# Mutations in a nanobody against a cytochrome c domain-containing protein

An arginine, set in a helix beside small hydrophobic residues, marked the site studied on this cytochrome c domain-containing protein from a Gammaproteobacteria bacterium. The binder was a 118-residue nanobody (VHH). All structures and outcomes came from computational prediction, and none was measured in an assay.

Target sequence: MDGIFTAQQAARGAPLFTDLCQRCHSIQEFTGRTFDAIWAGVPAAALYVRIANTMPLDQPGSLSVSQVSNLMAHILNENGNPSGDLPLEGDLEFLMTITLARPNE

Starting nanobody: QVQLVQSGGGLVQAGGSLRLSCAASVRNFSIIFMGWYRQAPGKQRELVADISRRGVTIYADSGKGRFTISRDNAKNTVYLQMNRLKPEDTAVYYCHAYAVYPEVTEAWGQGTQVTVSS

Computed backbone of the complex, before any changes:
Amino acid sequence: MDGIFTAQQAARGAPLFTDLCQRCHSIQEFTGRTFDAIWAGVPAAALYVRIANTMPLDQPGSLSVSQVSNLMAHILNENGNPSGDLPLEGDLEFLMTITLARPNE
Amino acid sequence: QVQLVQSGGGLVQAGGSLRLSCAASVRNFSIIFMGWYRQAPGKQRELVADISRRGVTIYADSGKGRFTISRDNAKNTVYLQMNRLKPEDTAVYYCHAYAVYPEVTEAWGQGTQVTVSS
Repeated sequence: MDGIFTAQQAARGAPLFTDLCQRCHSIQEFTGRTFDAIWAGVPAAALYVRIANTMPLDQPGSLSVSQVSNLMAHILNENGNPSGDLPLEGDLEFLMTITLARPNE
Repeated sequence: QVQLVQSGGGLVQAGGSLRLSCAASVRNFSIIFMGWYRQAPGKQRELVADISRRGVTIYADSGKGRFTISRDNAKNTVYLQMNRLKPEDTAVYYCHAYAVYPEVTEAWGQGTQVTVSS
């Protein structure tokens, strides 16, 4: 799995992720070995919908498509997935075809 | 289709304990999380605890240290052990499953009332 988000999306997602995680959300779901334990082998669509439906914790479901996409790009980037030229968008049909994997697979 | 059947709940005095159970009936589903939410009158439904297929637990602050989520994968069942209950824990508790088949889907249990008297 390569290049389903841009470096620009990840950069925009970083401050948003920091802000949301500092307020209420458990970051262990999205970082480190915990991320792999939960998400490896799961379609990317499931991660997208999880972010969209659970963030921010105090107003779940309030994020725009652009915000969800930028957050997901940041999360993927921080977990070692490479960026590319294809922007991450809320196309759930496409995201169902992408299986999340560890970076060296 | 994921079907969730809850058991447990009821009336308990402050300081007491309750254990909630939720059994999932699933075919051809990849369940990512099972967990518990609650809703008190006039409030939004809120997460209490989640547990992933591989045992990663997530707890909301309101019950942290008092509530324990666990999972029996052989029975496709999750449990919420609630200790040192407070009147503020009074709510309807809902079992929840987050799954993929054929697309991302969520399932909810029927809800069970937990009432903690002072």

Residues were numbered sequentially along each chain, without an antibody numbering scheme. In the starting model, that arginine, target R50, formed a salt bridge with nanobody D50 and lay against nanobody F33 and Y98. Each variant was made from, and compared with, the current lead, meaning the best design up to that point.

## D50E

The D50E variant showed improved predicted binding and became the current lead. The CDR2 glutamate kept the salt bridge to target R50, although it also lay near the like-charged target E29. Its extra methylene may have let the carboxylate meet the arginine at a better distance or angle.

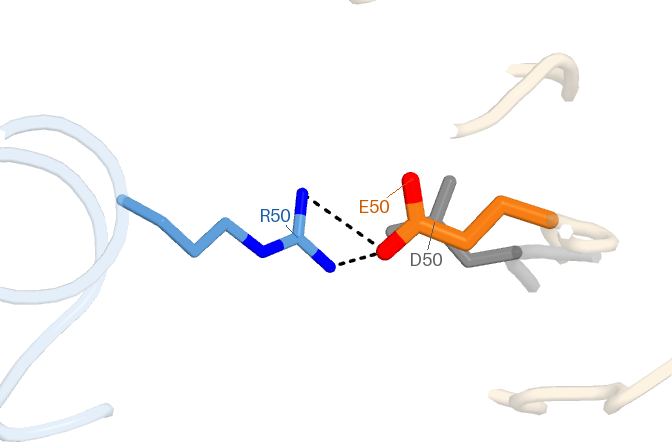
D50E beside target R50, with the old side chain in gray, the new one in orange and the target in blue. The close-ups each come from a single predicted structure, whose polar contacts are dashed; a bond that most other predictions lack is treated as absent in the text.

## Y98W

The predicted binding outlook for Y98W was negative. In CDR3, the tyrosine had hydrogen-bonded to the backbone of target A46 and R50 and rested against V49 and R50. Tryptophan lost those bonds and lay against target V49 and N53, suggesting that the larger ring could not settle into the same space.

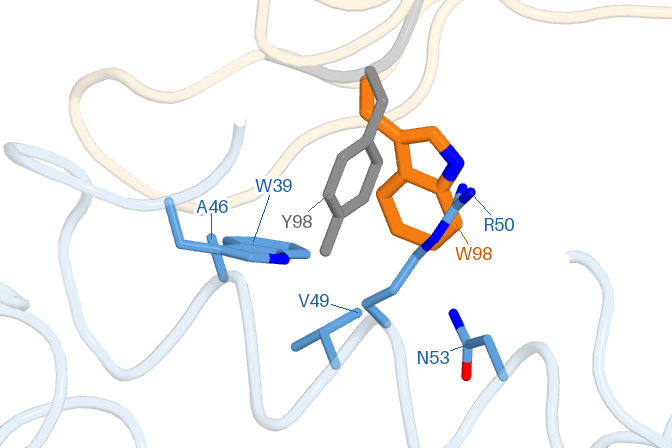
Y98W with target W39, A46, V49, R50 and N53.

## F33D

On this prediction, F33D would make binding much weaker. The CDR1 phenylalanine had packed against target I38 and R50, whereas the variant could not be placed reliably on the target. A short, charged side chain was probably a poor substitute for that broad nonpolar surface, even with an arginine nearby.

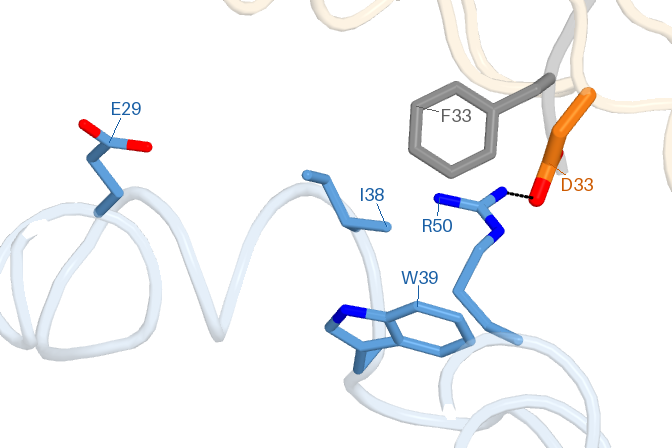
F33D with target E29, I38, W39 and R50.

## V56A

For the V56A variant, modelled binding deteriorated. The CDR2 valine had covered target T34 and I38, but alanine only grazed A37 and I38. Trimming the branched side chain presumably left this part of the helix less well buried.

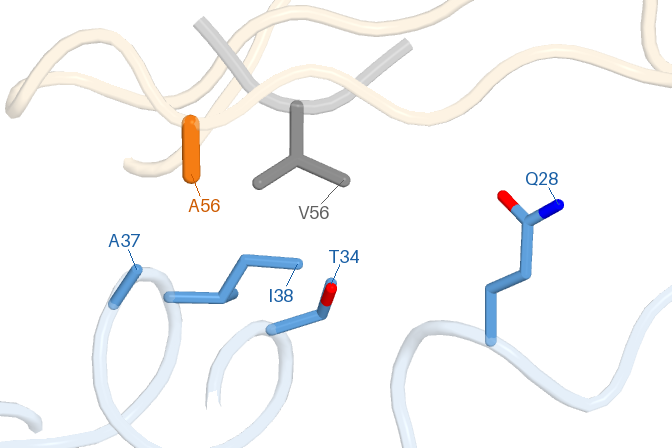
V56A with target Q28, T34, A37 and I38.

## V104M

The V104M variant showed greatly reduced predicted binding. The CDR3 valine had fitted against target A45, A46 and V49, and with methionine no dependable binding arrangement emerged. Both side chains are hydrophobic, so the likely problem was shape, with a long, flexible chain replacing a compact one against the helix.

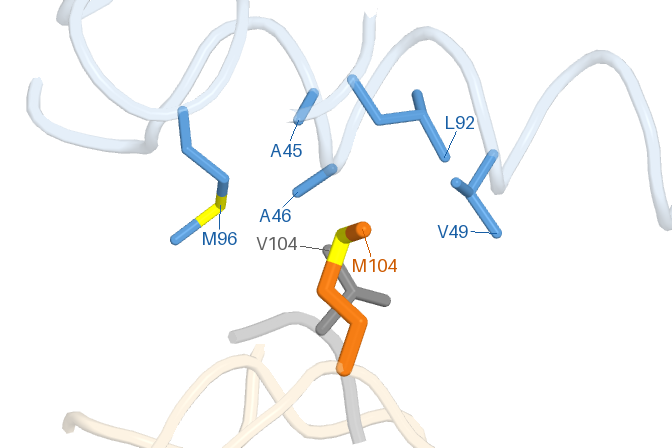
V104M with target A45, A46, V49, L92 and M96.

## F33V

For F33V, the computed binding outlook was strongly negative. The mutation removed the ring that had rested on target I38 and R50, and the nanobody's position became uncertain. Together with F33D, this suggested that nonpolar character was insufficient without the reach of a larger side chain.

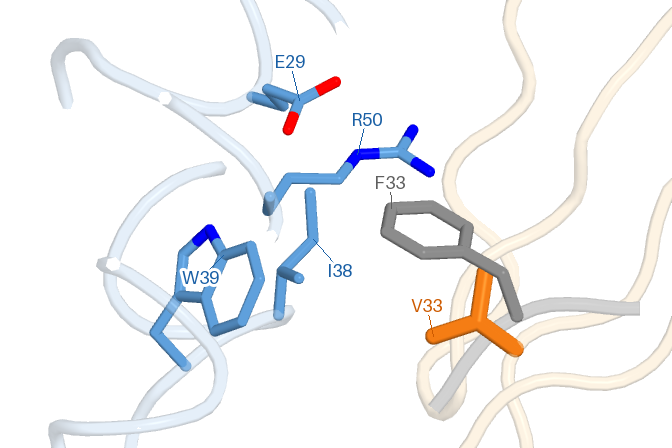
F33V laid onto the earlier design's pose, with target E29, I38, W39 and R50.

## S52A

S52A was predicted to make binding stronger, and it joined D50E in the current lead. The CDR2 serine had only brushed target I38, whereas alanine sat against it. Nanobody R53 also gained packing against target I38 and V42, and nanobody E50 was no longer close to target E29. Removing a polar hydroxyl beside the isoleucine may have let the loop settle more closely.

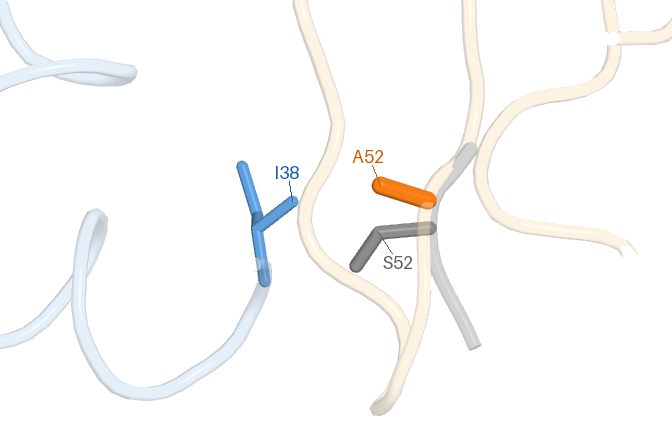
S52A beside target I38.

## Y101H

For the Y101H variant, predicted binding persisted essentially unchanged, and the mutation was not kept. Neither residue made a lasting contact with the target from this CDR3 position, which probably accounted for the tolerance. A contact between framework L47 and target H25 disappeared without evident cost.

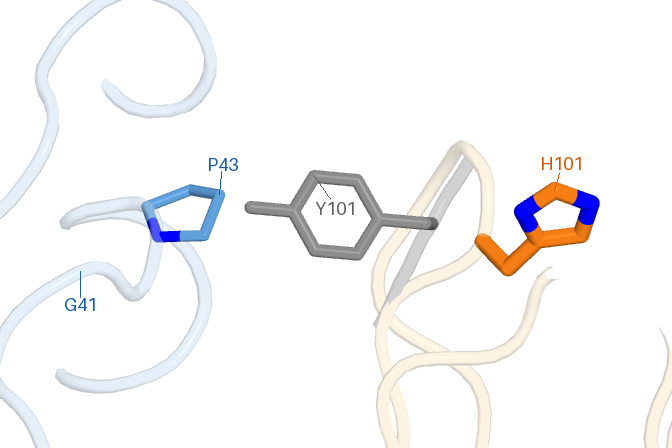
Y101H with target G41 and P43.

## R53Y and Y101I

The variant combining R53Y and Y101I showed reduced binding in the prediction. Nanobody R53, in CDR2, had hydrogen-bonded to the backbone of target I38 and A40 while lying along I38 and V42. Tyrosine held no persistent contact there, and the packing of nanobody L47 on target H25 and of nanobody A52 on target I38 was also lost. Position 101 remained disengaged. The contacts pointed to the missing arginine as the likelier cause, but neither mutation was tested alone.

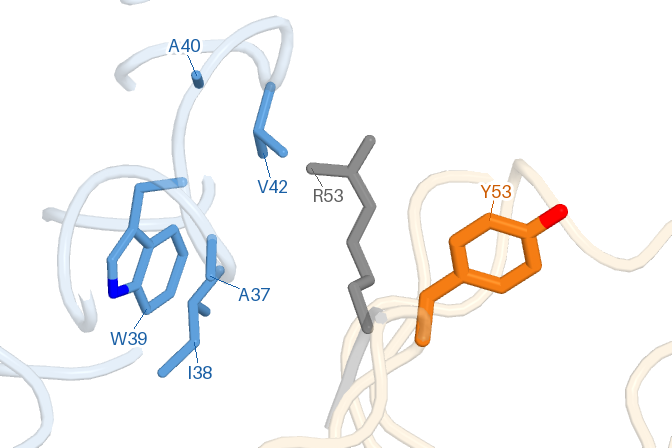
R53Y with target A37, I38, W39, A40 and V42.

## Y98F and Y101G

With Y98F and Y101G together, the predicted binding outlook was positive, and both entered the current lead. Phenylalanine gave up the tyrosine's backbone hydrogen bonds but packed against target A46 as well as V49 and R50. Glycine came into faint contact with target M96. A snugger ring, a more flexible CDR3 or both could have been responsible, so neither mutation could be credited separately.

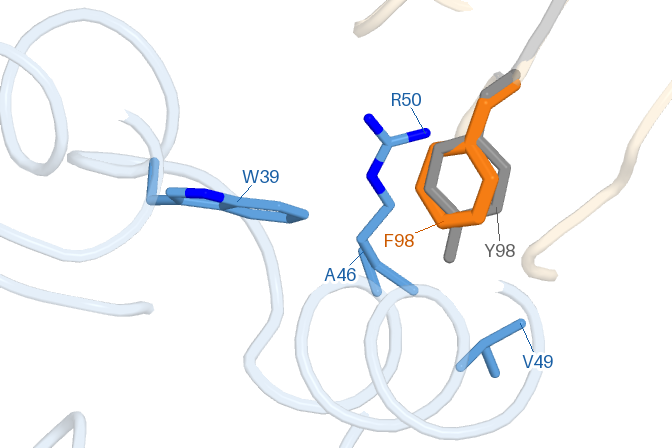
Y98F with target W39, A46, V49 and R50.

## F98N

On this prediction, F98N would make binding weaker. Asparagine formed a hydrogen bond to target R50 but lost the ring's packing across A46, V49 and R50. Elsewhere, nanobody I32 shifted from target V42 to W39, and nanobody V100 met target M96. The polar contact apparently did not repay the loss of buried nonpolar surface.

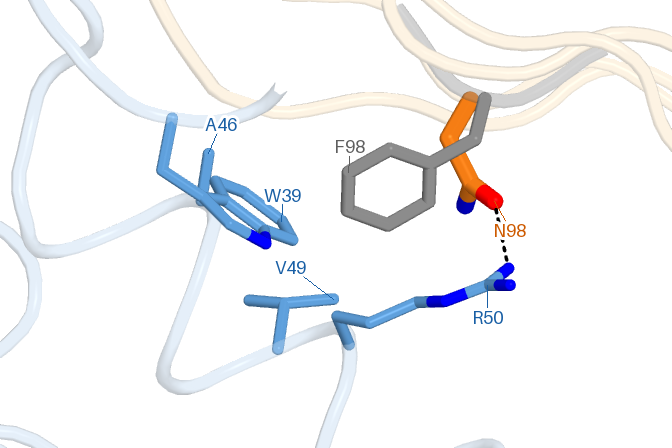
F98N with target W39, A46, V49 and R50.

## E103D

For the E103D variant, computed binding stayed about the same, and the current lead kept its glutamate. Both acidic residues merely skimmed target M96, so shortening this CDR3 side chain probably had little to disturb.

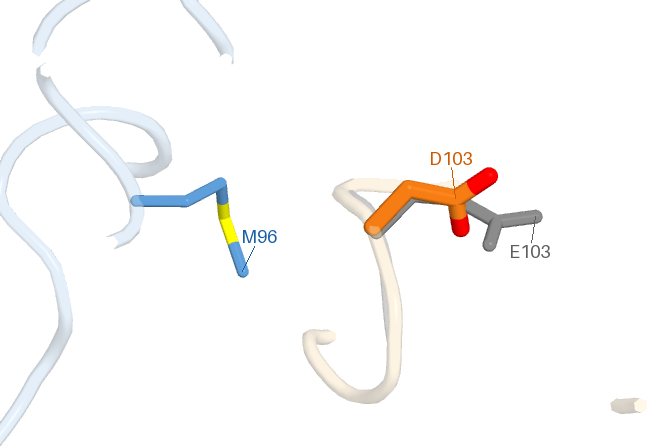
E103D beside target M96.

## I32F

The I32F variant showed sharply reduced predicted binding. The CDR1 isoleucine had leaned on target V42, and the variant yielded no trustworthy model of the complex. The rigid ring may have been too bulky for this position, although no reliable contacts were available to confirm that.

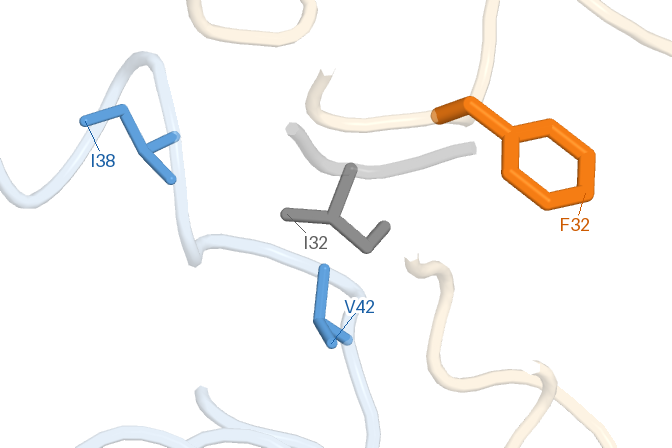
I32F laid onto the earlier design's pose, with target I38 and V42.

## V100F

The modelled binding outlook for V100F was roughly neutral, and it was not carried forward. In CDR3, valine had contacted target P43, and phenylalanine reached V42 as well. Nanobody I32 also picked up target W39. The contacts did not explain why this extra packing brought no gain.

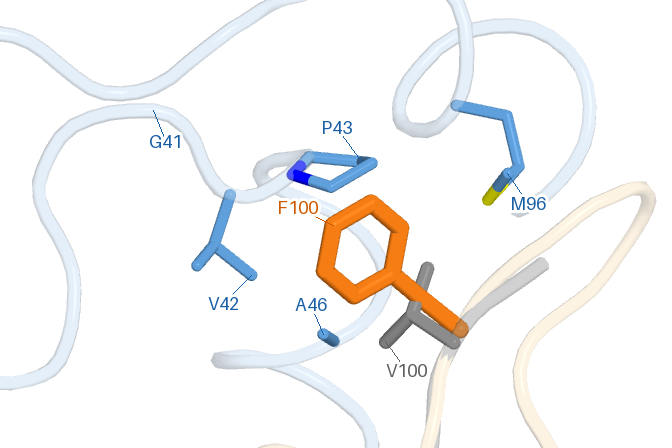
V100F with target G41, V42, P43, A46 and M96.

## R53T and G101M

Together, R53T and G101M were predicted to make binding weaker. Threonine scarcely reached target A37, losing the arginine's hydrogen bonds to the I38 and A40 backbone and its packing on I38 and V42. Nanobody R54 and V56 also lost their packing on target A37 and T34, respectively, while the methionine made only glancing contact with target P43 and M96. As with R53Y, loss of the long hydrogen-bond donor was a plausible cause, but the accompanying mutation left this unproven.

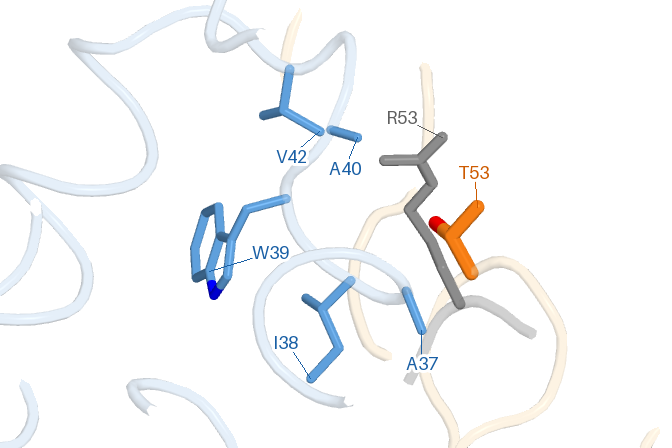
R53T with target A37, I38, W39, A40 and V42.

## F33L

For the F33L variant, expected binding deteriorated. Phenylalanine had spanned target E29, I38, W39 and R50, of which leucine retained I38 and R50. Nanobody R53 lost its packing on target I38 and V42, and nanobody R54 lost its packing on target A37 and approached the like-charged target R102. New contacts from nanobody V56 to target A37 and from nanobody F98 to target W39 evidently did not compensate. Leucine seemed to fill the ring's space only partly, though its penalty was milder than those seen earlier with aspartate and valine.

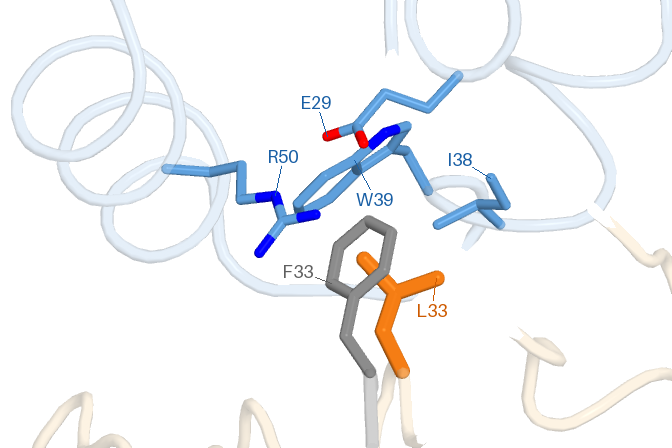
F33L with target E29, I38, W39 and R50.

## The design combining D50E, S52A, Y98F and Y101G

The best design overall carried D50E, S52A, Y98F and Y101G. It was predicted to bind far better than the starting nanobody, and its interface was modelled with confidence.

Final nanobody: QVQLVQSGGGLVQAGGSLRLSCAASVRNFSIIFMGWYRQAPGKQRELVAEIARRGVTIYADSGKGRFTISRDNAKNTVYLQMNRLKPEDTAVYYCHAFAVGPEVTEAWGQGTQVTVSS

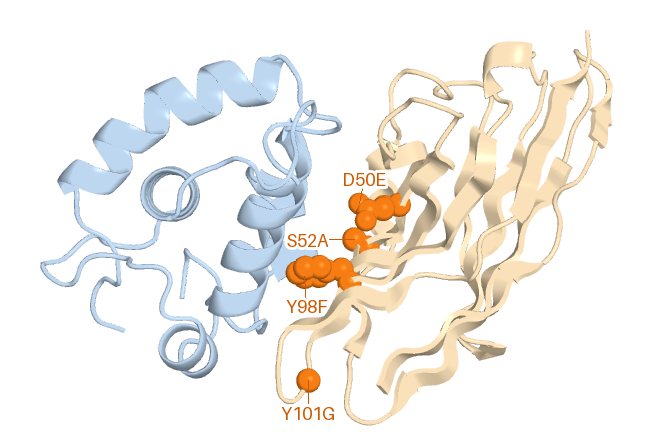
The whole final complex, with the target in pale blue, the nanobody in pale orange and the side chains that differ from the start as orange spheres.

The predictions favored a binder that surrounded target R50 with a glutamate at position 50 for the salt bridge and phenylalanines at 33 and 98 for packing. Around target I38, they favored nonpolar A52 and V56 in the nanobody, together with R53, which bonded to the target backbone but was only ever replaced alongside another mutation. Branched aliphatic residues suited the neighboring patches, with nanobody I32 on target V42 and nanobody V104 on target A45, A46 and V49. Nanobody L47, R54, I58 and E106 contacted target H25, A37, S26 and N53, respectively, but were not varied.

In the nanobody, the predictions disfavored smaller side chains at 33 and 56, larger ones at 32 and 104, and either tryptophan or asparagine at 98. The single mutations at 100, 101 and 103 made little difference. Overall, the modelled site favored nonpolar side chains closely matched in size to their positions, supported by a salt bridge and hydrogen bonds to the target backbone.